The binder covers a long stretch of the phage gp6-like head-tail connector protein, running from an exposed strand, across a helical face of aromatic and charged side chains, to a largely nonpolar patch near the C-terminus.

Target sequence: MDETAPAMPDIITDPATFDADGLFWLHAAQAAIRRYCGWHIAPNIELTGAINSRGGTVLRLPARHVTTIDELTGRDGKPIAHAYDPATGLIECMSGTFPTGVAAVHYRIHAGWPLDDVPDVQGVLVNAAKRAATAAAGVIQSQSVNGSTVTYNVTLMADEMAKLNPYRLGAMP

Starting minibinder, 82 residues in three helices: DYYFYNQDDLLMYLLDIKVLHLGIKYYKKKLKKASKKSKKLLKKIIKELKKKYKKMAKVEKYIENPPFKKIFKEFLKELKKQ

The predicted pose of the binder on its target:
Amino acid sequence: MDETAPAMPDIITDPATFDADGLFWLHAAQAAIRRYCGWHIAPNIELTGAINSRGGTVLRLPARHVTTIDELTGRDGKPIAHAYDPATGLIECMSGTFPTGVAAVHYRIHAGWPLDDVPDVQGVLVNAAKRAATAAAGVIQSQSVNGSTVTYNVTLMADEMAKLNPYRLGAMP
Amino acid sequence: DYYFYNQDDLLMYLLDIKVLHLGIKYYKKKLKKASKKSKKLLKKIIKELKKKYKKMAKVEKYIENPPFKKIFKEFLKELKKQ
């Protein structure tokens, strides 16, 4: 579906959090969190794509918290019989093995956590944004030449990464 | 030619472009209120952000996947309105 809105919804939607000085830093922190996790995390949205297959009976989608698999097909467009296990995040082929090859399995799914379910991610996001804004202000005040490279990058701390690890694309129970 | 393997890959790339767009707007506001000694650094920051934005936005013309190219094009169009 084509929309005129931005391509991906935000993890934080509270207008009070997006004041004039916070909007940029919240988006910068969101991008850093999503890059660290390897996918969008939240909210739950429709995603389409294709994945490579080695022809096994089990496959991972490049998303977590998959709530529906609306379409799962081979290159020929024919449906692939499947069962999805939300506890493991794996798809089992119910008719033998998945088709083999590059971009051999095509999907249309709904994936991501509801926003009410990720207050921990939202907390990391806000804290990382505030820390980055403070650091950037300090760089500008000090007239540091190196500061221009940190003015839109957000560095995650070790304890923040630990909180995000359960949401990473490669995290399995 | 640029290849996005799936929609998440595309959307993640577009998020980076949005951050650059917002960053340019943010630093332009700071430049208007800046002291004389901060103006030179702020102009440099804005120039760097614009350069990176332009480089990333050029990818549109190399996208081979028609649905992805459409999403990319519409995203850039909406950003330019802001």

All structures and effects here come from comparing computer predictions, and none is measured. Each trial alters the reference, the best design so far. Residues belong to the binder unless marked as the target's.

## Trial 1: Tyr5 and Gly23

Loop residue Tyr5 grazes target Gly49 and Ala50, and Gly23 in helix 1 grazes target Phe24. What do Tyr5→Met and Gly23→Met do?

Result: The predicted loss is large. The binder has no reliable placement, and the two substitutions cannot be separated here.

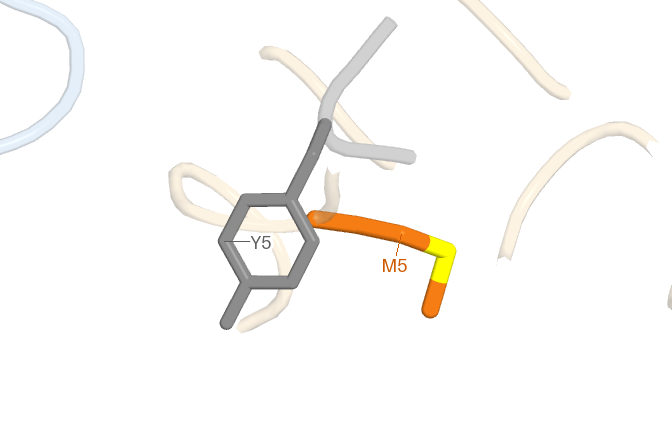
Tyr5→Met, with the old side chain gray and the new orange; target residues, blue in other close-ups, are too distant to draw. Each close-up shows one of several predicted models, with close polar atoms joined by dashes; the text counts only contacts that most of the models share.

## Trial 2: Met12 and Glu48

Met12 in helix 1 rests on target Arg34 and Trp39, while Glu48 in helix 2 skims target Ser148. How do Met12→Trp and Glu48→Tyr fare?

Result: Predicted binding is about unchanged, and the reference stays. Trp12 adds target Met8, Arg35 and Gly38, and Tyr48 meets target Tyr152. Hydrogen bonds lost at Gln7 and Lys37 may offset this packing.

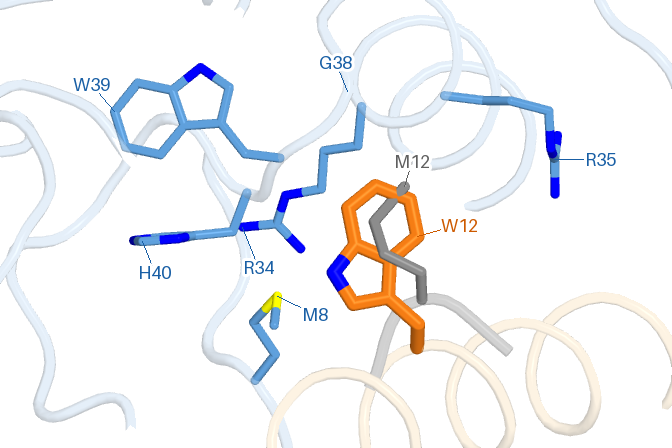
Met12→Trp with target Met8, Arg34, Arg35 and Trp39.

## Trial 3: Met12

What if Met12→Arg alone replaces the methionine lying against target Arg34 and Trp39?

Result: The substitution is predicted to weaken binding greatly. No dependable complex emerges, plausibly because target Arg34 and Arg35 repel another positive charge.

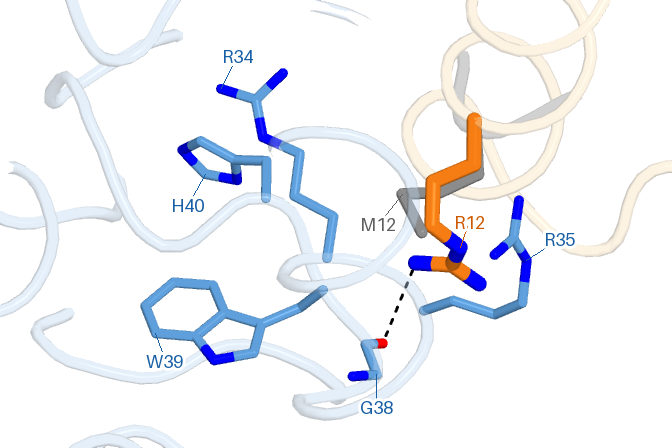
Met12→Arg with target Arg34, Arg35 and Trp39.

## Trial 4: Gly23

Gly23 only just reaches target Phe24. What follows from Gly23→Phe?

Result: The predicted effect is strongly negative. The binder's position becomes uncertain, suggesting that a ring does not fit where helix 1 passes the target.

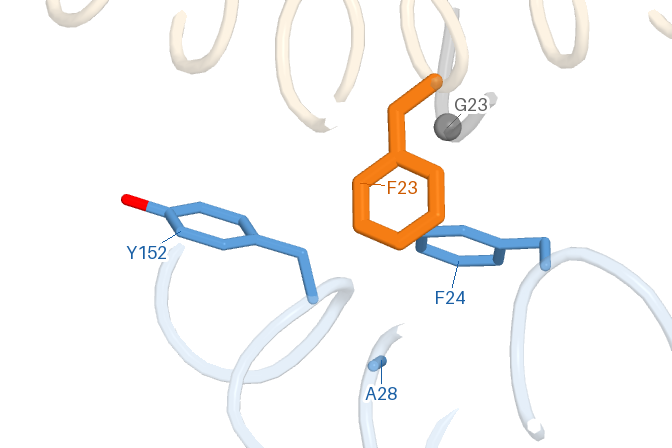
Gly23→Phe laid onto the earlier pose, with target Phe24, Ala28 and Tyr152.

## Trial 5: Leu41 and Phe75

Leu41 in helix 2 contacts target Ile140 and Gln143, and Phe75 in helix 3 contacts target Ala7. What comes of Leu41→Arg with Phe75→Tyr?

Result: Predicted binding is much reduced. Arg41 keeps target Ile140 and hydrogen-bonds to the backbone of target Ser148, but Tyr75 has no steady contact and Lys37 loses its bond to target Gln143. Added polarity may suit either site poorly.

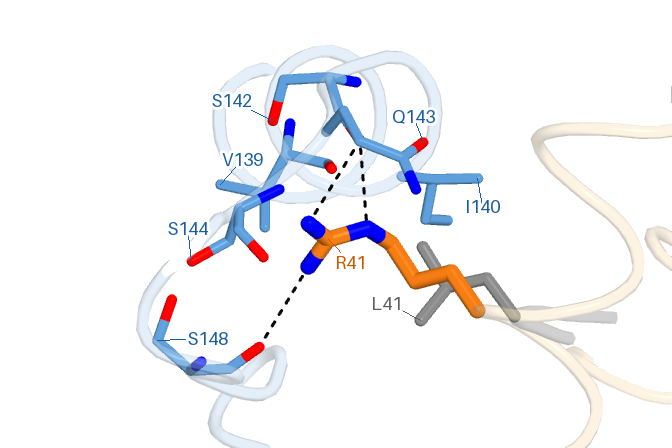
Leu41→Arg with target Ile140, Gln143 and Ser148.

## Trial 6: Asp8

Asp8, early in helix 1, leans on target Leu47. What does Asp8→Asn do?

Result: There is a predicted gain, and this design becomes the reference. Asn8 meets target Trp39 and hydrogen-bonds to the backbone of target Gly38, while Tyr3 gains a bond to target Asn52. A neutral side chain is probably easier to bury here than a carboxylate.

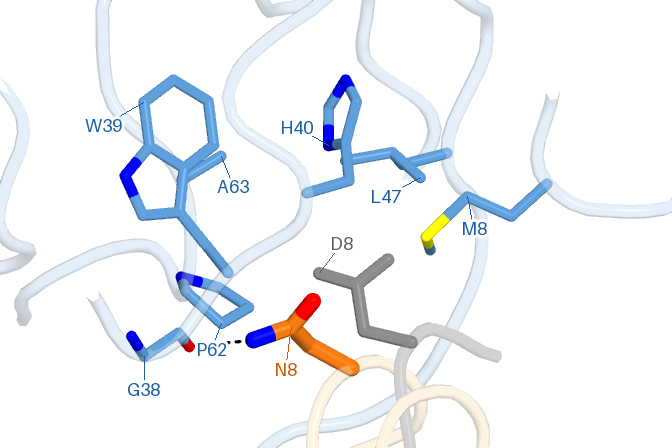
Asp8→Asn with target Gly38, Trp39, His40 and Leu47.

## Trial 7: Gly23

Gly23 still brushes target Phe24. How does Gly23→Met fare alone?

Result: It brings a large predicted loss, with no reliable binding geometry. Flexible methionine does as poorly as rigid phenylalanine, so bulk is the likely problem. This substitution could also account for trial 1.

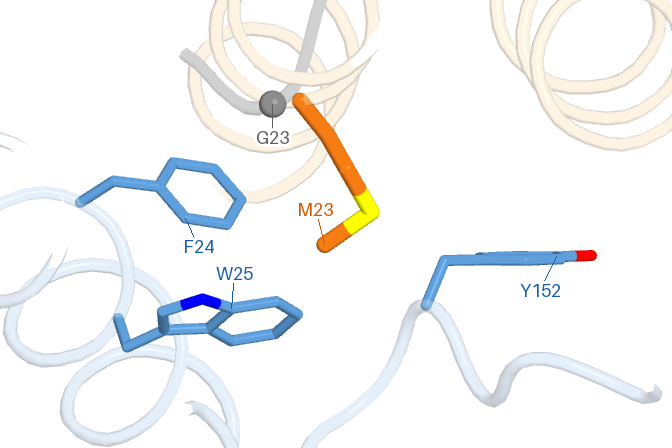
Gly23→Met with target Phe24, Trp25 and Tyr152.

## Trial 8: Tyr26

Tyr26 in helix 1 lies against target Asp21 and Phe24 and hydrogen-bonds to target Trp25. What is the effect of Tyr26→Gln?

Result: It is predicted to impair binding. Gln26 keeps both packing partners but bonds to target Asp21 instead of Trp25. An amide probably covers this aromatic patch less well than a ring.

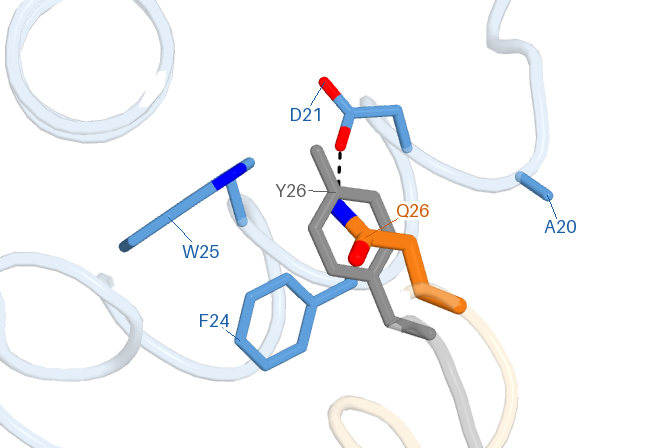
Tyr26→Gln with target Asp21, Phe24 and Trp25.

## Trial 9: Asp9 and Glu78

Asp9 in helix 1 has no lasting target contact, and Glu78 in helix 3 touches target Asp2. What happens with Asp9→Pro and Glu78→Leu?

Result: Predicted binding falls sharply. Neither new residue holds the target, the binder shifts, and Asn8 loses target Gly38 and Trp39. Proline may distort helix 1, though its effect is not isolated.

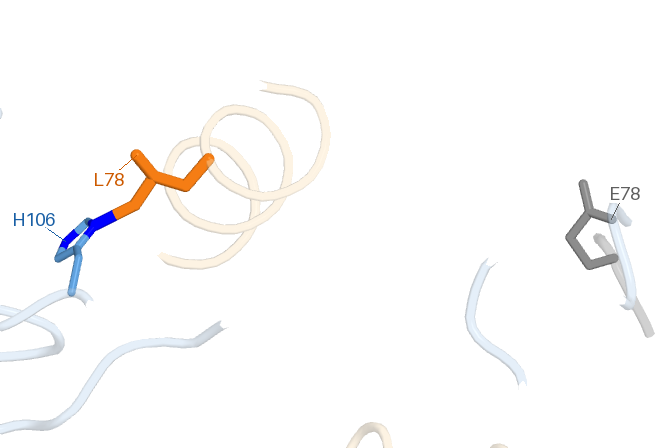
Glu78→Leu with target His106, the old binder laid onto the new pose.

## Trial 10: Val19 and Leu22

In helix 1, Val19 sits on target His27 and Ala28, and Leu22 on target Phe24 and His27. What do Val19→Ser and Leu22→Tyr change?

Result: The predicted effect is negative. Tyr22 keeps the same partners, whereas Ser19 makes only glancing contacts. Lost nonpolar packing at position 19 is one possible cause.

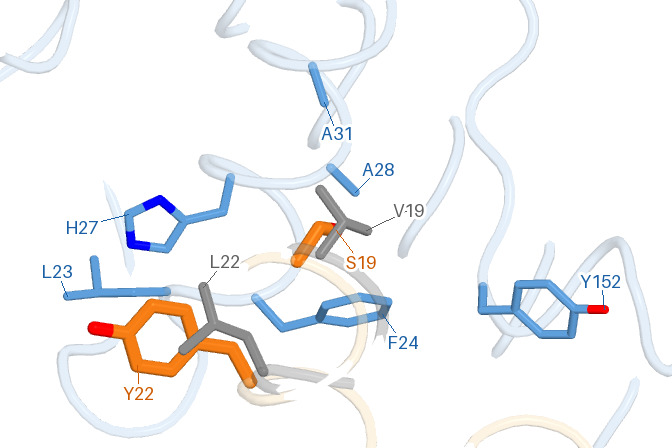
Val19→Ser and Leu22→Tyr with target Phe24, His27 and Ala28.

## Trial 11: Tyr27

Tyr27 in helix 1 contacts target Phe24 and Thr151, hydrogen-bonding to the latter's backbone. How does Tyr27→Gln compare?

Result: The predicted loss is large. Gln27 bonds to target Tyr152 instead, the binder moves, and Leu20 and Leu41 lose packing. The ring appears to brace two parts of the target's surface.

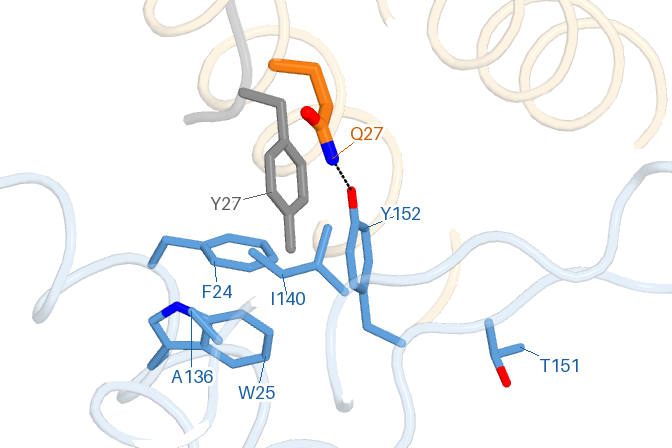
Tyr27→Gln with target Phe24, Thr151 and Tyr152.

## Trial 12: Leu41 and Lys52

In helix 2, Leu41 touches target Ile140, Gln143 and Val145, and Lys52 touches target Tyr152. What follows from Leu41→Ala and Lys52→Val?

Result: Predicted binding holds about level, and neither is kept. Both contacts thin out, while Tyr5 and Lys37 gain backbone hydrogen bonds and Tyr3 and Asn8 lose bonds. The trimmed packing seems dispensable or compensated.

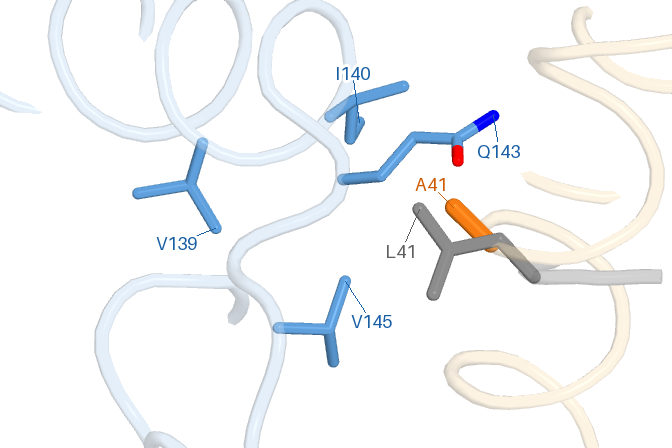
Leu41→Ala with target Ile140, Gln143 and Val145.

## Trial 13: Leu20 and Phe68

Leu20 in helix 1 rests on target Tyr152, and Phe68 in helix 3 has no steady target partner. What do Leu20→Ile and Phe68→Ser do?

Result: Together they are predicted to weaken binding greatly. Ile20 retains target Tyr152 and Ser68 stays off the interface, yet the binder shifts. Their contacts do not explain the loss, though Phe68 may support the binder's own fold.

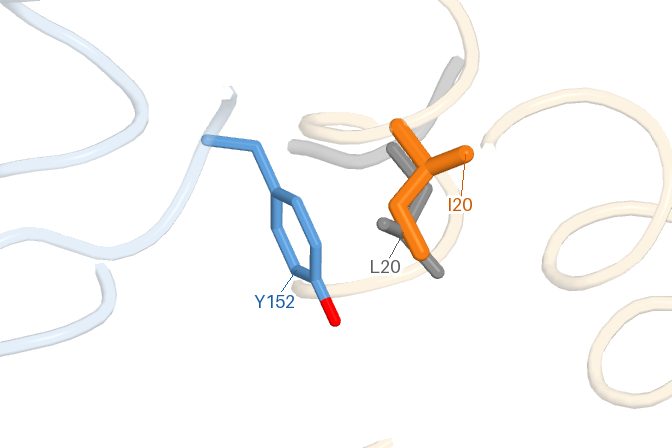
Leu20→Ile with target Tyr152.

## Trial 14: Leu11 and Leu15

Both of these helix 1 leucines lie against target Met8. How do Leu11→Tyr and Leu15→Glu fare?

Result: Predicted binding is improved, and both join the reference. Tyr11 spans target Met8 and Leu47. Glu15 forms a salt bridge with target Arg34 and a hydrogen bond with target Gln30, despite the like charge of target Asp10 nearby. Asn8 now bonds to target His40, and Tyr5 to target Ala50. Broader packing, charge pairing or both may be responsible.

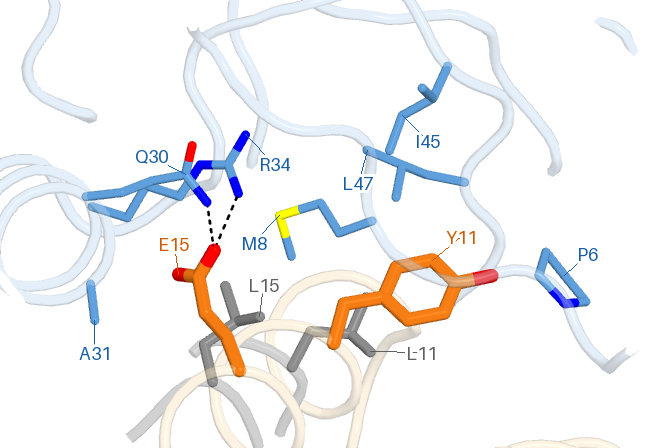
Leu11→Tyr and Leu15→Glu with target Met8, Gln30, Arg34 and Leu47.

## Trial 15: Lys30 and Lys70

Lys30 in helix 1 forms a salt bridge with target Asp21, while Lys70 in helix 3 lacks a steady target contact. What comes of Lys30→Met and Lys70→Leu?

Result: The predicted effect is roughly neutral, so the reference stands. Met30 settles against target Ile140, perhaps making up for the lost salt bridge.

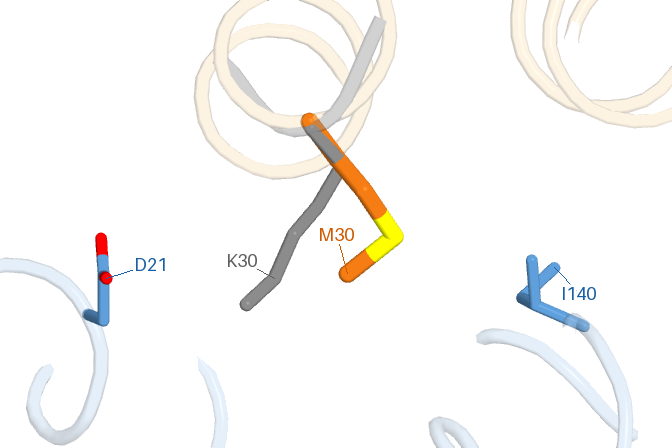
Lys30→Met with target Asp21 and Ile140.

## Trial 16: Ser38 and Glu78

Ser38 in helix 2 skims target Ile140 and Gln143, and Glu78 skims target Thr4. What happens with Ser38→Asn and Glu78→Ser?

Result: Predicted binding scarcely moves, and neither is kept. Asn38 hydrogen-bonds to target Gln143 and Ser78 touches target Ala5, but Leu42 loses target Ile140. These peripheral changes may cancel.

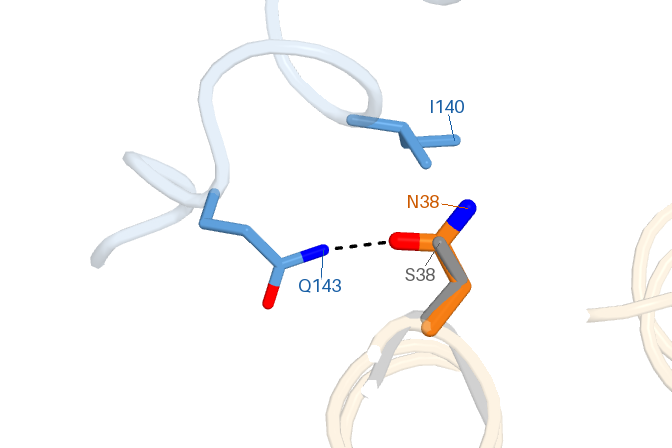
Ser38→Asn with target Ile140 and Gln143.

## Trial 17: Asn8

Asn8 contacts target Trp39 and Leu47 and hydrogen-bonds to target His40. What does Asn8→Leu do?

Result: There is no clear predicted gain or loss, and Asn8 stays. Leu8 fits against target Trp39 and His40 without hydrogen bonds, suggesting that removing the charge is what matters in trial 6.

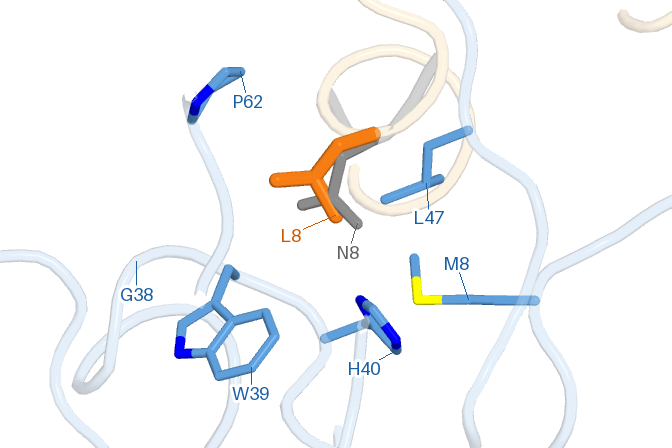
Asn8→Leu with target Trp39, His40 and Leu47.

## Trial 18: Asp16

Asp16 in helix 1 makes a salt bridge with target Arg35. What is the effect of Asp16→Ala?

Result: Predicted binding is essentially unchanged, and the reference stays. Ala16 has no lasting target contact, so the bridge seems to contribute little.

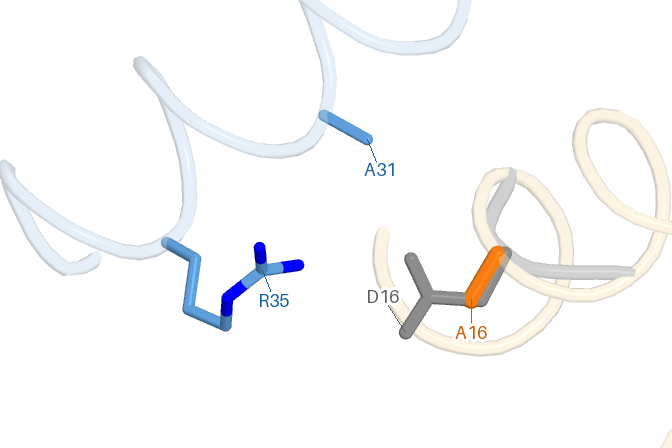
Asp16→Ala with target Ala31 and Arg35.

## The final design

The best design is that of trial 14, carrying Asp8→Asn, Leu11→Tyr and Leu15→Glu. Its predicted gain over the start is large, and its interface is modelled with confidence.

Final sequence: DYYFYNQNDLYMYLEDIKVLHLGIKYYKKKLKKASKKSKKLLKKIIKELKKKYKKMAKVEKYIENPPFKKIFKEFLKELKKQ

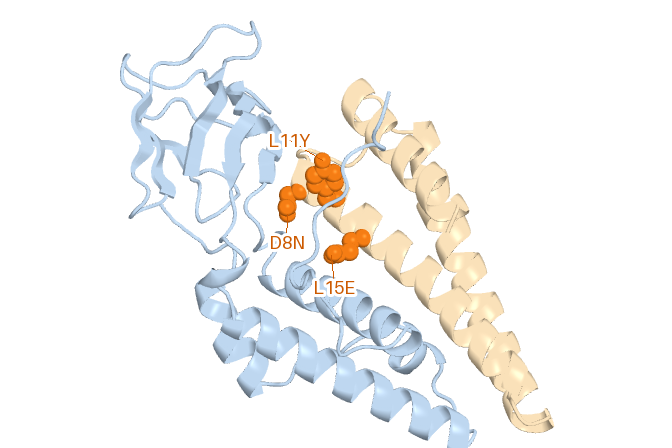
The final complex, target pale blue and binder pale orange, with side chains that differ from the start as orange spheres.

The predictions favor an interface carried by helix 1. At one end, Tyr5 and Gln7 pair backbone to backbone with the target's strand, and position 8 suits an uncharged side chain. Tyr11 and Glu15 are favored as a pair, facing target Met8, Leu47, Gln30 and Arg34, with a nonpolar residue at 12. Farther along, the predictions favor glycine at 23, tyrosines at 26 and 27 around target Phe24, and probably a nonpolar side chain at 19. The salt bridges at 16 and 30 and the helix 2 packing at 41 and 52 appear more negotiable.

The predictions disfavor aspartate at 8, arginine at 12, bulk at 23 and glutamine at 26 or 27. Proline at 9, arginine at 41 and serine at 68 are also suspect, though each is seen only alongside another substitution.